Researcher: A phenylalanine in a loop of the target lies against two side chains of our nanobody's CDR2, beside a site formed largely by helices and a strand. The target is the protein-export chaperone SecB from Bacteroidota, possibly just one domain of it.

The target sequence is: MTQNVGKQENLRFDGVKFYAVHFDILGEPAENTDINLDVTPKVFYHSETKFDIVYDVELTASDVFKINIRSVGYFELSQEILKNINIKKQLINTNAPAIAFPYIRSFISAFTANLGTIPSLTIPTHFFKGELEEFND

The starting nanobody is: EVQLQASGGGLVQPGGSLRLSCAASGIIFNLAFMSWYRQAPGKQREVVATILNGGGTFYQDSVEGRFTISRDMAKNTVYLQMNSLKPEDTAVYFCNALVLGGGATFYWGQGTQVTVSS

Predicted structure:
Amino acid sequence: MTQNVGKQENLRFDGVKFYAVHFDILGEPAENTDINLDVTPKVFYHSETKFDIVYDVELTASDVFKINIRSVGYFELSQEILKNINIKKQLINTNAPAIAFPYIRSFISAFTANLGTIPSLTIPTHFFKGELEEFND
Amino acid sequence: EVQLQASGGGLVQPGGSLRLSCAASGIIFNLAFMSWYRQAPGKQREVVATILNGGGTFYQDSVEGRFTISRDMAKNTVYLQMNSLKPEDTAVYFCNALVLGGGATFYWGQGTQVTVSS
């Protein structure tokens, strides 16, 4: 990593794809139905430079509905970034998940708004800290 | 053209405070992640704090609770308020922008020296 000022391309983002979307109606809404959300990102490595950010989102209301979504963001590091482990860790564990997350949030809002059977849901902004778990599915 | 100018470093006693500033040009903060990095002698440059384009913040464990990253949209300036400074915070501090759009592009500013010594 050079110490000179200026432009340096370190991370390519190749978009987000939604691979699996499942929606089940389980029953009628009740007062005080709790909604639970799991939106923790994981990482899948193709090579030293090429990786995916995987969100397996589960959004549930006990006995009312269940939504499962698999979303994958595609990323590639430039070769020069491999020389600085701290910058590499920042890009993989923080920046890439943060680039991909708005796509998932927007998709869920639009998807639920068009179902007609449950209210539109917008998941809260979530910021992840530390190293991502590897995706092994 | 993107340019980042960092300032505000200096010599301070342990327990003291400093505020770093990074004046940016050529960047719209709604389209960038802004970060402060630091580099101590003999070590690799490491992230200290990040503020996302939406305003969310991240901190290295060793500075959380002591440092605050913020921005002034009108002045196009990012700040790092450093409180309760310790000798291990001694480093050159660098302002960084990750500009979104097409691909994510890094831009670096010049460093500003922070020295924490009695």

How do they meet?

Modeller: The structures and binding effects are all computed rather than measured, so they may be mistaken. That phenylalanine is target Phe127. Nearby, binder Phe33, Leu98 and Leu100 cover the target's helical surface from Asn95 to Ile99. The binder's framework meets target Lys83 to Gln90, and CDR3 forms backbone hydrogen bonds along the target's N-terminal stretch.

Researcher: What does L52P+A104S do? Binder Leu52 in CDR2 touches target Ala98 and Phe127, while Ala104 in CDR3 pairs its backbone with target Leu11.

Modeller: It is predicted to bind far worse, and has no reliable placement on the target. Proline may distort CDR2, or serine may suit its greasy surroundings poorly, but the effects cannot be separated. The starting sequence remains the working design.

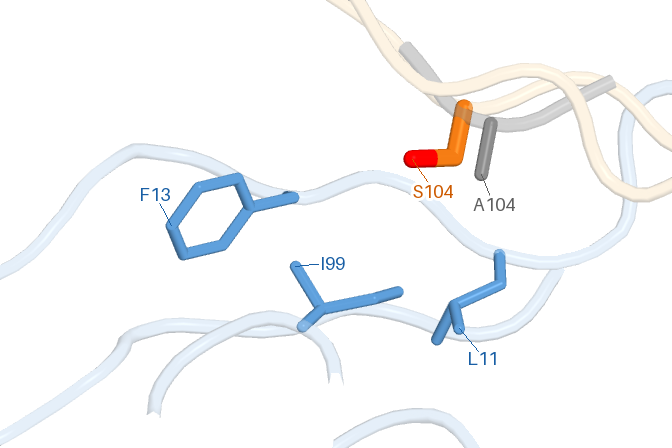
Binder A104S is shown near target Leu11, Phe13 and Ile99, with the old side chain gray, the new one orange and target residues blue. Throughout, dashed lines are the polar contacts of just the one model drawn; the discussion ignores those that don't recur across predictions.

Researcher: And F58Y? Binder Phe58, in CDR2, rests against target Thr94 and Phe127.

Modeller: It is predicted to be tolerated, without gain. Tyrosine keeps both contacts and adds a hydrogen bond to the backbone of target Phe128, which perhaps only repays the cost of taking its hydroxyl out of water. Phe58 stays.

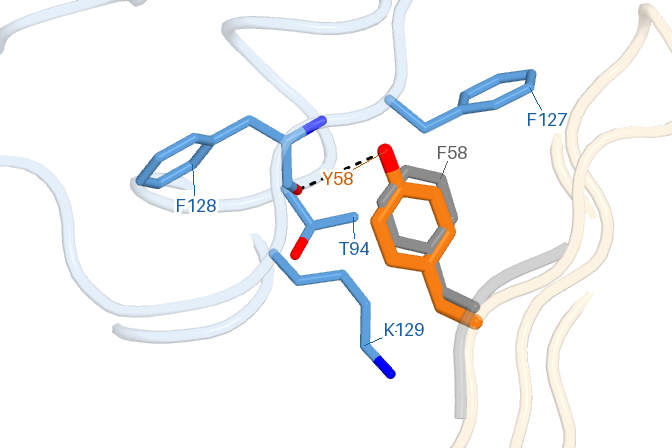
Binder F58Y is shown with target Thr94, Phe127, Phe128 and Lys129.

Researcher: What about F33Y+T105R? Binder Phe33 in CDR1 covers target Asn95, Ala98 and Ile99, and Thr105 in CDR3 touches target Lys7.

Modeller: The modelled interface deteriorates sharply, leaving no dependable arrangement, and both are dropped. The hydroxyl might crowd the helix, or arginine might repel the lysine, but neither can be singled out.

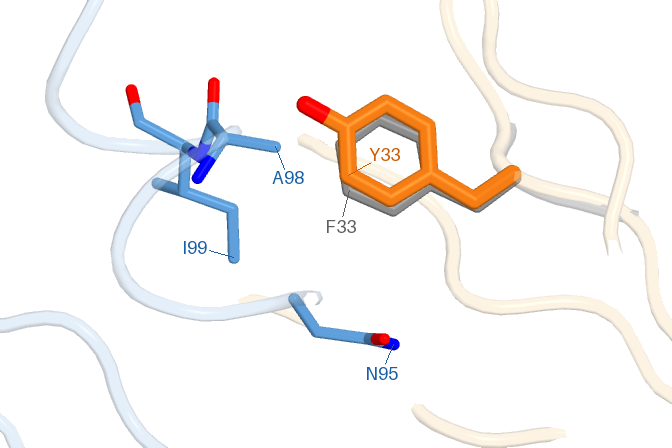
Binder F33Y appears beside target Asn95, Ala98 and Ile99.

Researcher: In CDR3, Gly102 only grazes target Phe13. How does G102L fare?

Modeller: Predicted binding is about the same, so glycine stays. Leucine also just brushes Phe13, suggesting that its extra bulk finds little to bury itself against.

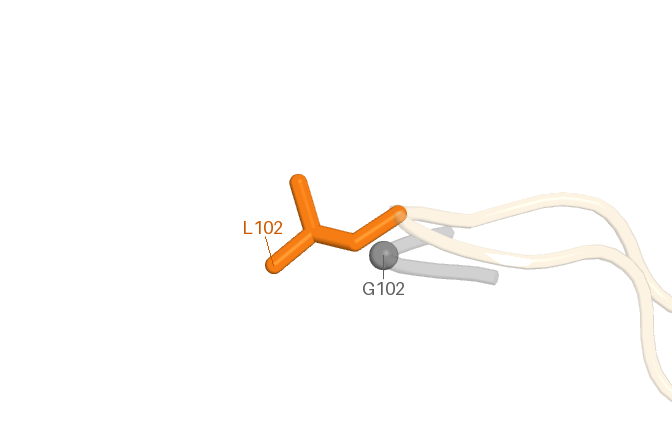
Binder G102L is shown with no target residue close enough to draw.

Researcher: Its neighbour Gly103 has only faint contact with target Leu11. What happens with G103T?

Modeller: This is predicted to strengthen binding, and it enters the working design. Threonine settles against target Asn10, and binder Phe106 gains contact with target Ile81. A beta-branched residue favors an extended backbone, so it may steady CDR3 alongside the target strand.

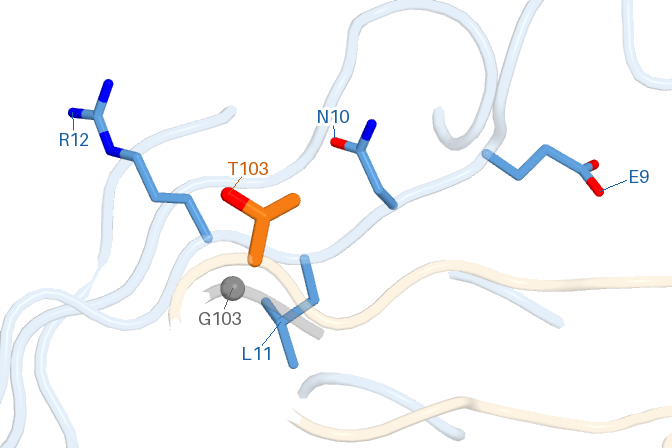
Binder G103T is shown alongside target Glu9, Asn10, Leu11 and Arg12.

Researcher: Consider L98N+F106L, both in CDR3. Leu98 touches target Asn95. Phe106 now shares a backbone hydrogen bond with target Glu9 and contacts Glu9, Ile81, Ile87 and Leu91.

Modeller: The pair is predicted to be severely damaging and is discarded. No trustworthy bound structure emerges. Both mutations reduce hydrophobic surface facing the helices, a plausible cause, though their shares are unknown.

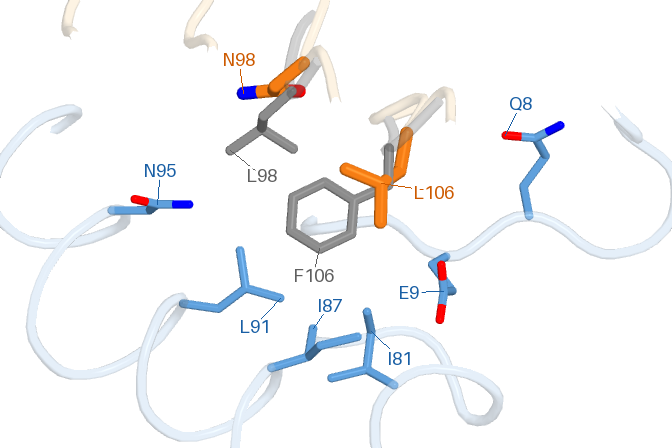
Binder L98N+F106L is laid onto the earlier design's pose, near target Glu9, Ile81, Ile87, Leu91 and Asn95.

Researcher: What of L52T+A104M? Binder Leu52 still meets target Ala98 and Phe127, and binder Ala104 has its backbone bond to target Leu11.

Modeller: The modelled interface improves, and both join the working design. Methionine keeps that bond and reaches target Leu11, Phe13 and Ile99. Thr52 only skims leucine's former partners. Binder Phe58 gains target Ala98, while binder Phe106 loses target Ile81. Filling the hydrophobic space between strand and helix may explain the gain, but this design does not isolate either mutation.

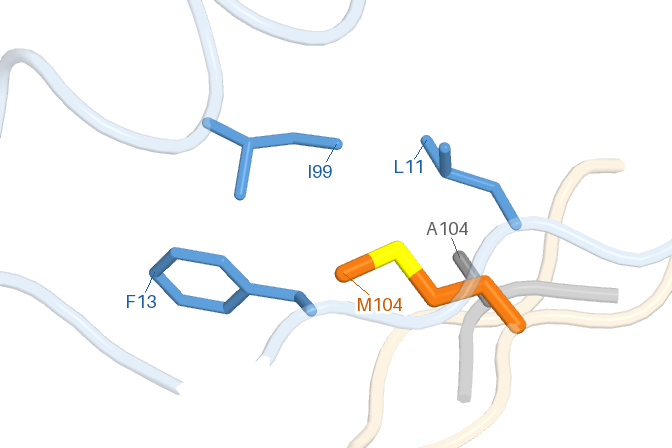
Binder A104M is drawn with target Leu11, Phe13 and Ile99.

Researcher: With binder Met104 against those three target residues, what does M104T do?

Modeller: It is predicted to weaken binding greatly, so methionine stays. Threonine retains contact with target Leu11 and even adds a hydrogen bond to its backbone, but loses Phe13 and Ile99. A backbone bond between binder Gly102 and target Phe13 also goes. Nonpolar reach seems to matter more here than an extra polar bond.

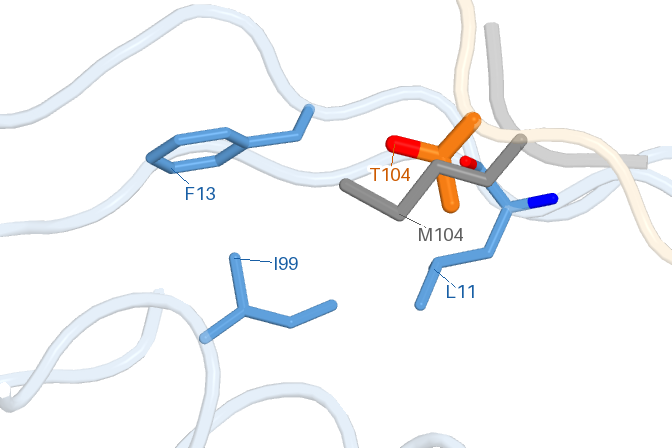
Binder M104T appears with target Leu11, Phe13 and Ile99.

Researcher: Binder Phe58 now touches target Thr94, Ala98 and Phe127. What about F58L?

Modeller: That design is predicted to bind worse and is set aside. Leucine keeps Thr94 and Phe127 but misses Ala98, although binder Thr52 gains contact with Phe127. An aromatic ring probably spans this patch better, consistent with tyrosine being tolerated.

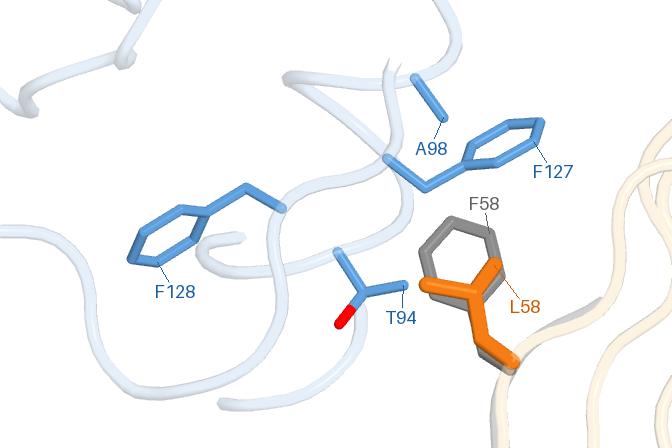
Binder F58L is shown among target Thr94, Ala98, Phe127 and Phe128.

Researcher: And L100I, where Leu100 in CDR3 leans on target Ile99?

Modeller: The modelled interface deteriorates, so leucine is kept. Isoleucine still meets Ile99, but binder Phe58 loses target Ala98. Branching closer to the backbone may shift how the binder sits on the helix.

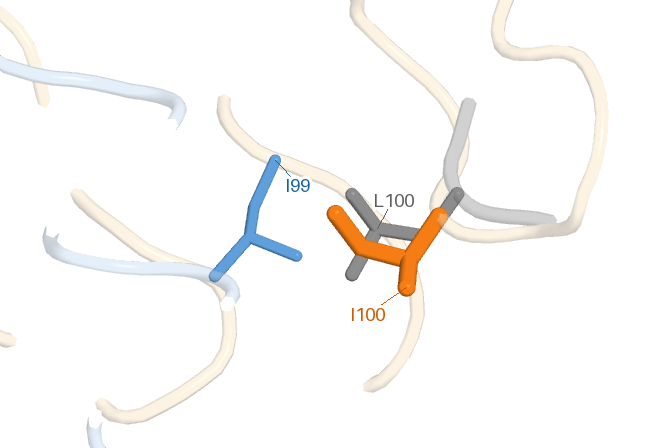
Binder L100I is drawn beside target Ile99.

Researcher: Tyr107 in CDR3 lightly brushes target Val5 and Gly6. How does Y107F compare?

Modeller: Predicted binding is essentially unchanged, and tyrosine stays. Phenylalanine makes no lasting target contact, so the hydroxyl apparently contributes little.

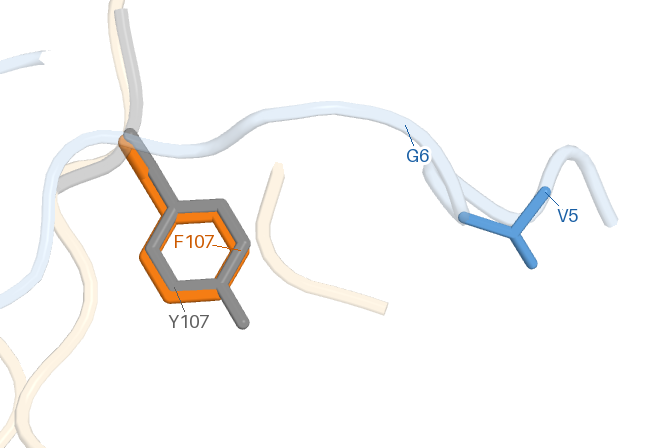
Binder Y107F appears near target Val5 and Gly6.

Researcher: Back at binder Leu100, which contacts target Ile99, what does L100F do?

Modeller: It is predicted to weaken binding and is not kept. The ring hardly meets Ile99, and binder Gly102 loses its backbone bond to target Phe13. Together with isoleucine, this suggests that leucine's shape matters beyond its hydrophobicity.

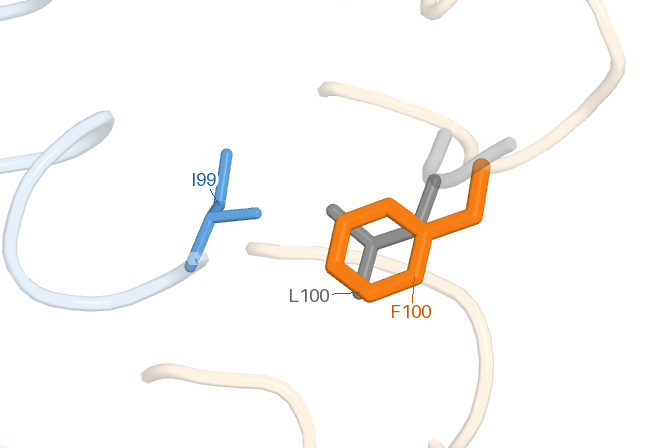
Binder L100F is shown next to target Ile99.

Researcher: Take T50Y+M104A. Thr50 in CDR2 hydrogen-bonds to target Gln90, and binder Met104 engages target Leu11, Phe13 and Ile99.

Modeller: This design is predicted to bind far worse and is dropped. Its position on the target is uncertain. Alanine lacks methionine's reach, but earlier designs dock with Ala104, so crowding by tyrosine may contribute too.

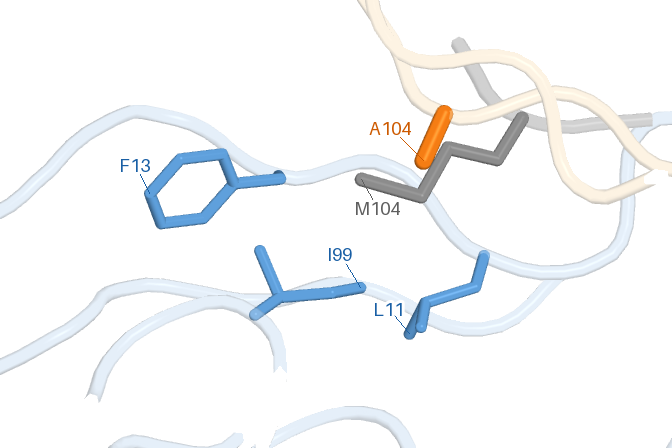
Binder M104A is shown with target Leu11, Phe13 and Ile99.

Researcher: What about T50H alone, replacing that same partner of target Gln90?

Modeller: It is predicted to be highly damaging, again with no well-defined complex, so Thr50 stays. Histidine can form hydrogen bonds, but its ring may not fit where threonine does, which could also apply to tyrosine.

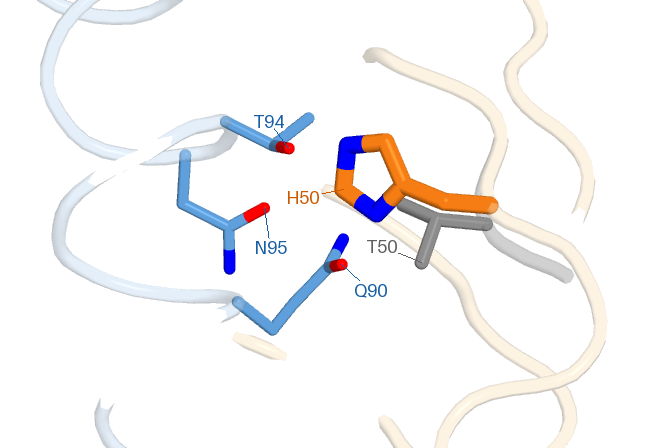
Binder T50H appears with target Gln90, Thr94 and Asn95.

Researcher: How does F106M fare? Binder Phe106 bonds to the backbone of target Glu9 and lies against Glu9, Ile87 and Leu91.

Modeller: It is predicted to be advantageous and becomes part of the working design. Methionine preserves those contacts, and the backbone of binder Tyr59 gains a hydrogen bond to target Lys129. The unchanged local contacts do not explain the gain, though a flexible chain might fit more comfortably.

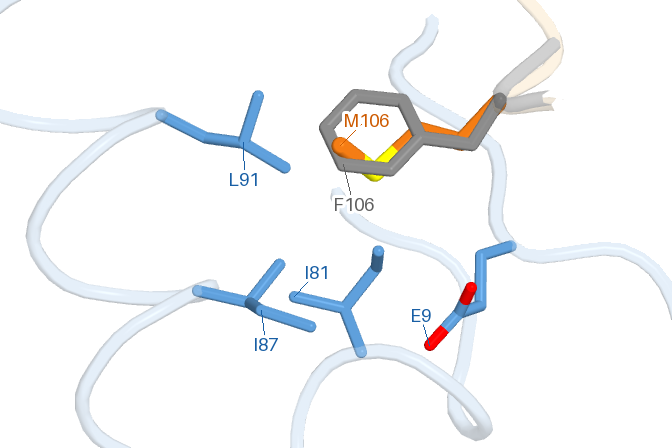
Binder F106M is drawn among target Glu9, Ile81, Ile87 and Leu91.

Researcher: And G101V+Y107L in CDR3? Gly101 grazes target Phe13, while Tyr107 now has no persistent target contact.

Modeller: The pair is predicted to be tolerated, with no advantage, and is not carried forward. Valine finds no stable partner, leucine just brushes target Gln3, and binder Gly102 loses its backbone bond to target Phe13. That bond alone therefore seems not to be decisive.

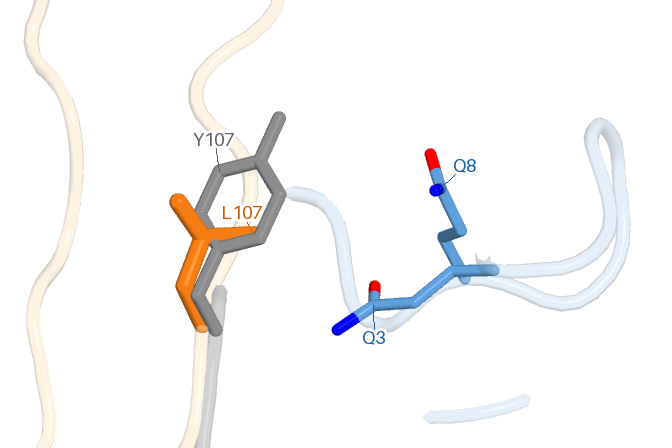
Binder Y107L is shown near target Gln3 and Gln8.

Researcher: Gly56 in CDR2 makes marginal contact with target Phe127. What does G56P do?

Modeller: Predicted binding stays about level, so glycine remains. Proline rests against Phe127, but the bond from binder Tyr59 to target Lys129 disappears. The two changes may offset each other.

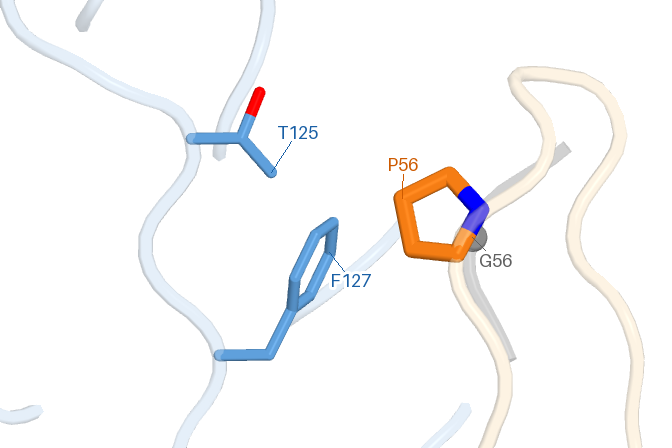
Binder G56P appears beside target Thr125 and Phe127.

Researcher: Which design comes out best overall?

Modeller: The one carrying L52T+G103T+A104M+F106M, which is predicted to bind far better than the start and has a confidently modelled interface.

Its sequence is: EVQLQASGGGLVQPGGSLRLSCAASGIIFNLAFMSWYRQAPGKQREVVATITNGGGTFYQDSVEGRFTISRDMAKNTVYLQMNSLKPEDTAVYFCNALVLGGTMTMYWGQGTQVTVSS

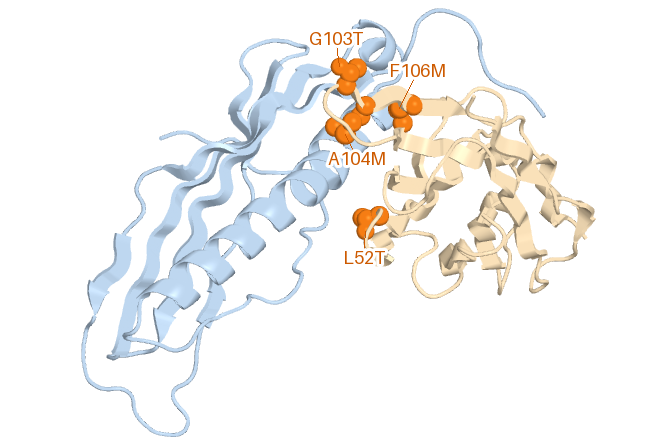
The whole final complex is shown with the target pale blue, the binder pale orange and the side chains that differ from the start as orange spheres.

Researcher: So what does this target want from a binder?

Modeller: The predictions favor a CDR3 that pairs its backbone with target Glu9, Leu11 and Phe13 while extending nonpolar side chains toward the helices. In the binder, that means threonine at 103 beside target Asn10, a long methionine at 104 reaching target Leu11, Phe13 and Ile99, and methionine at 106 against target Ile87 and Leu91.

They also favor leucine at binder position 100, an aromatic ring at 58 between target Thr94 and Phe127, and a small, polar threonine at 50 for target Gln90. Binder Phe33 and Leu98 seem worth keeping, though they are changed only in pairs. The framework contacts, including salt bridges from binder Asp61 and Glu64 to target Lys129, are untested.

The predictions argue against rings at binder position 50, shortening 104, reshaping 100 or removing the ring at 58. The mutations tried at the peripheral positions 56, 101, 102 and 107 offer little, and an added hydrogen bond is not expected to make up for lost hydrophobic packing at 104.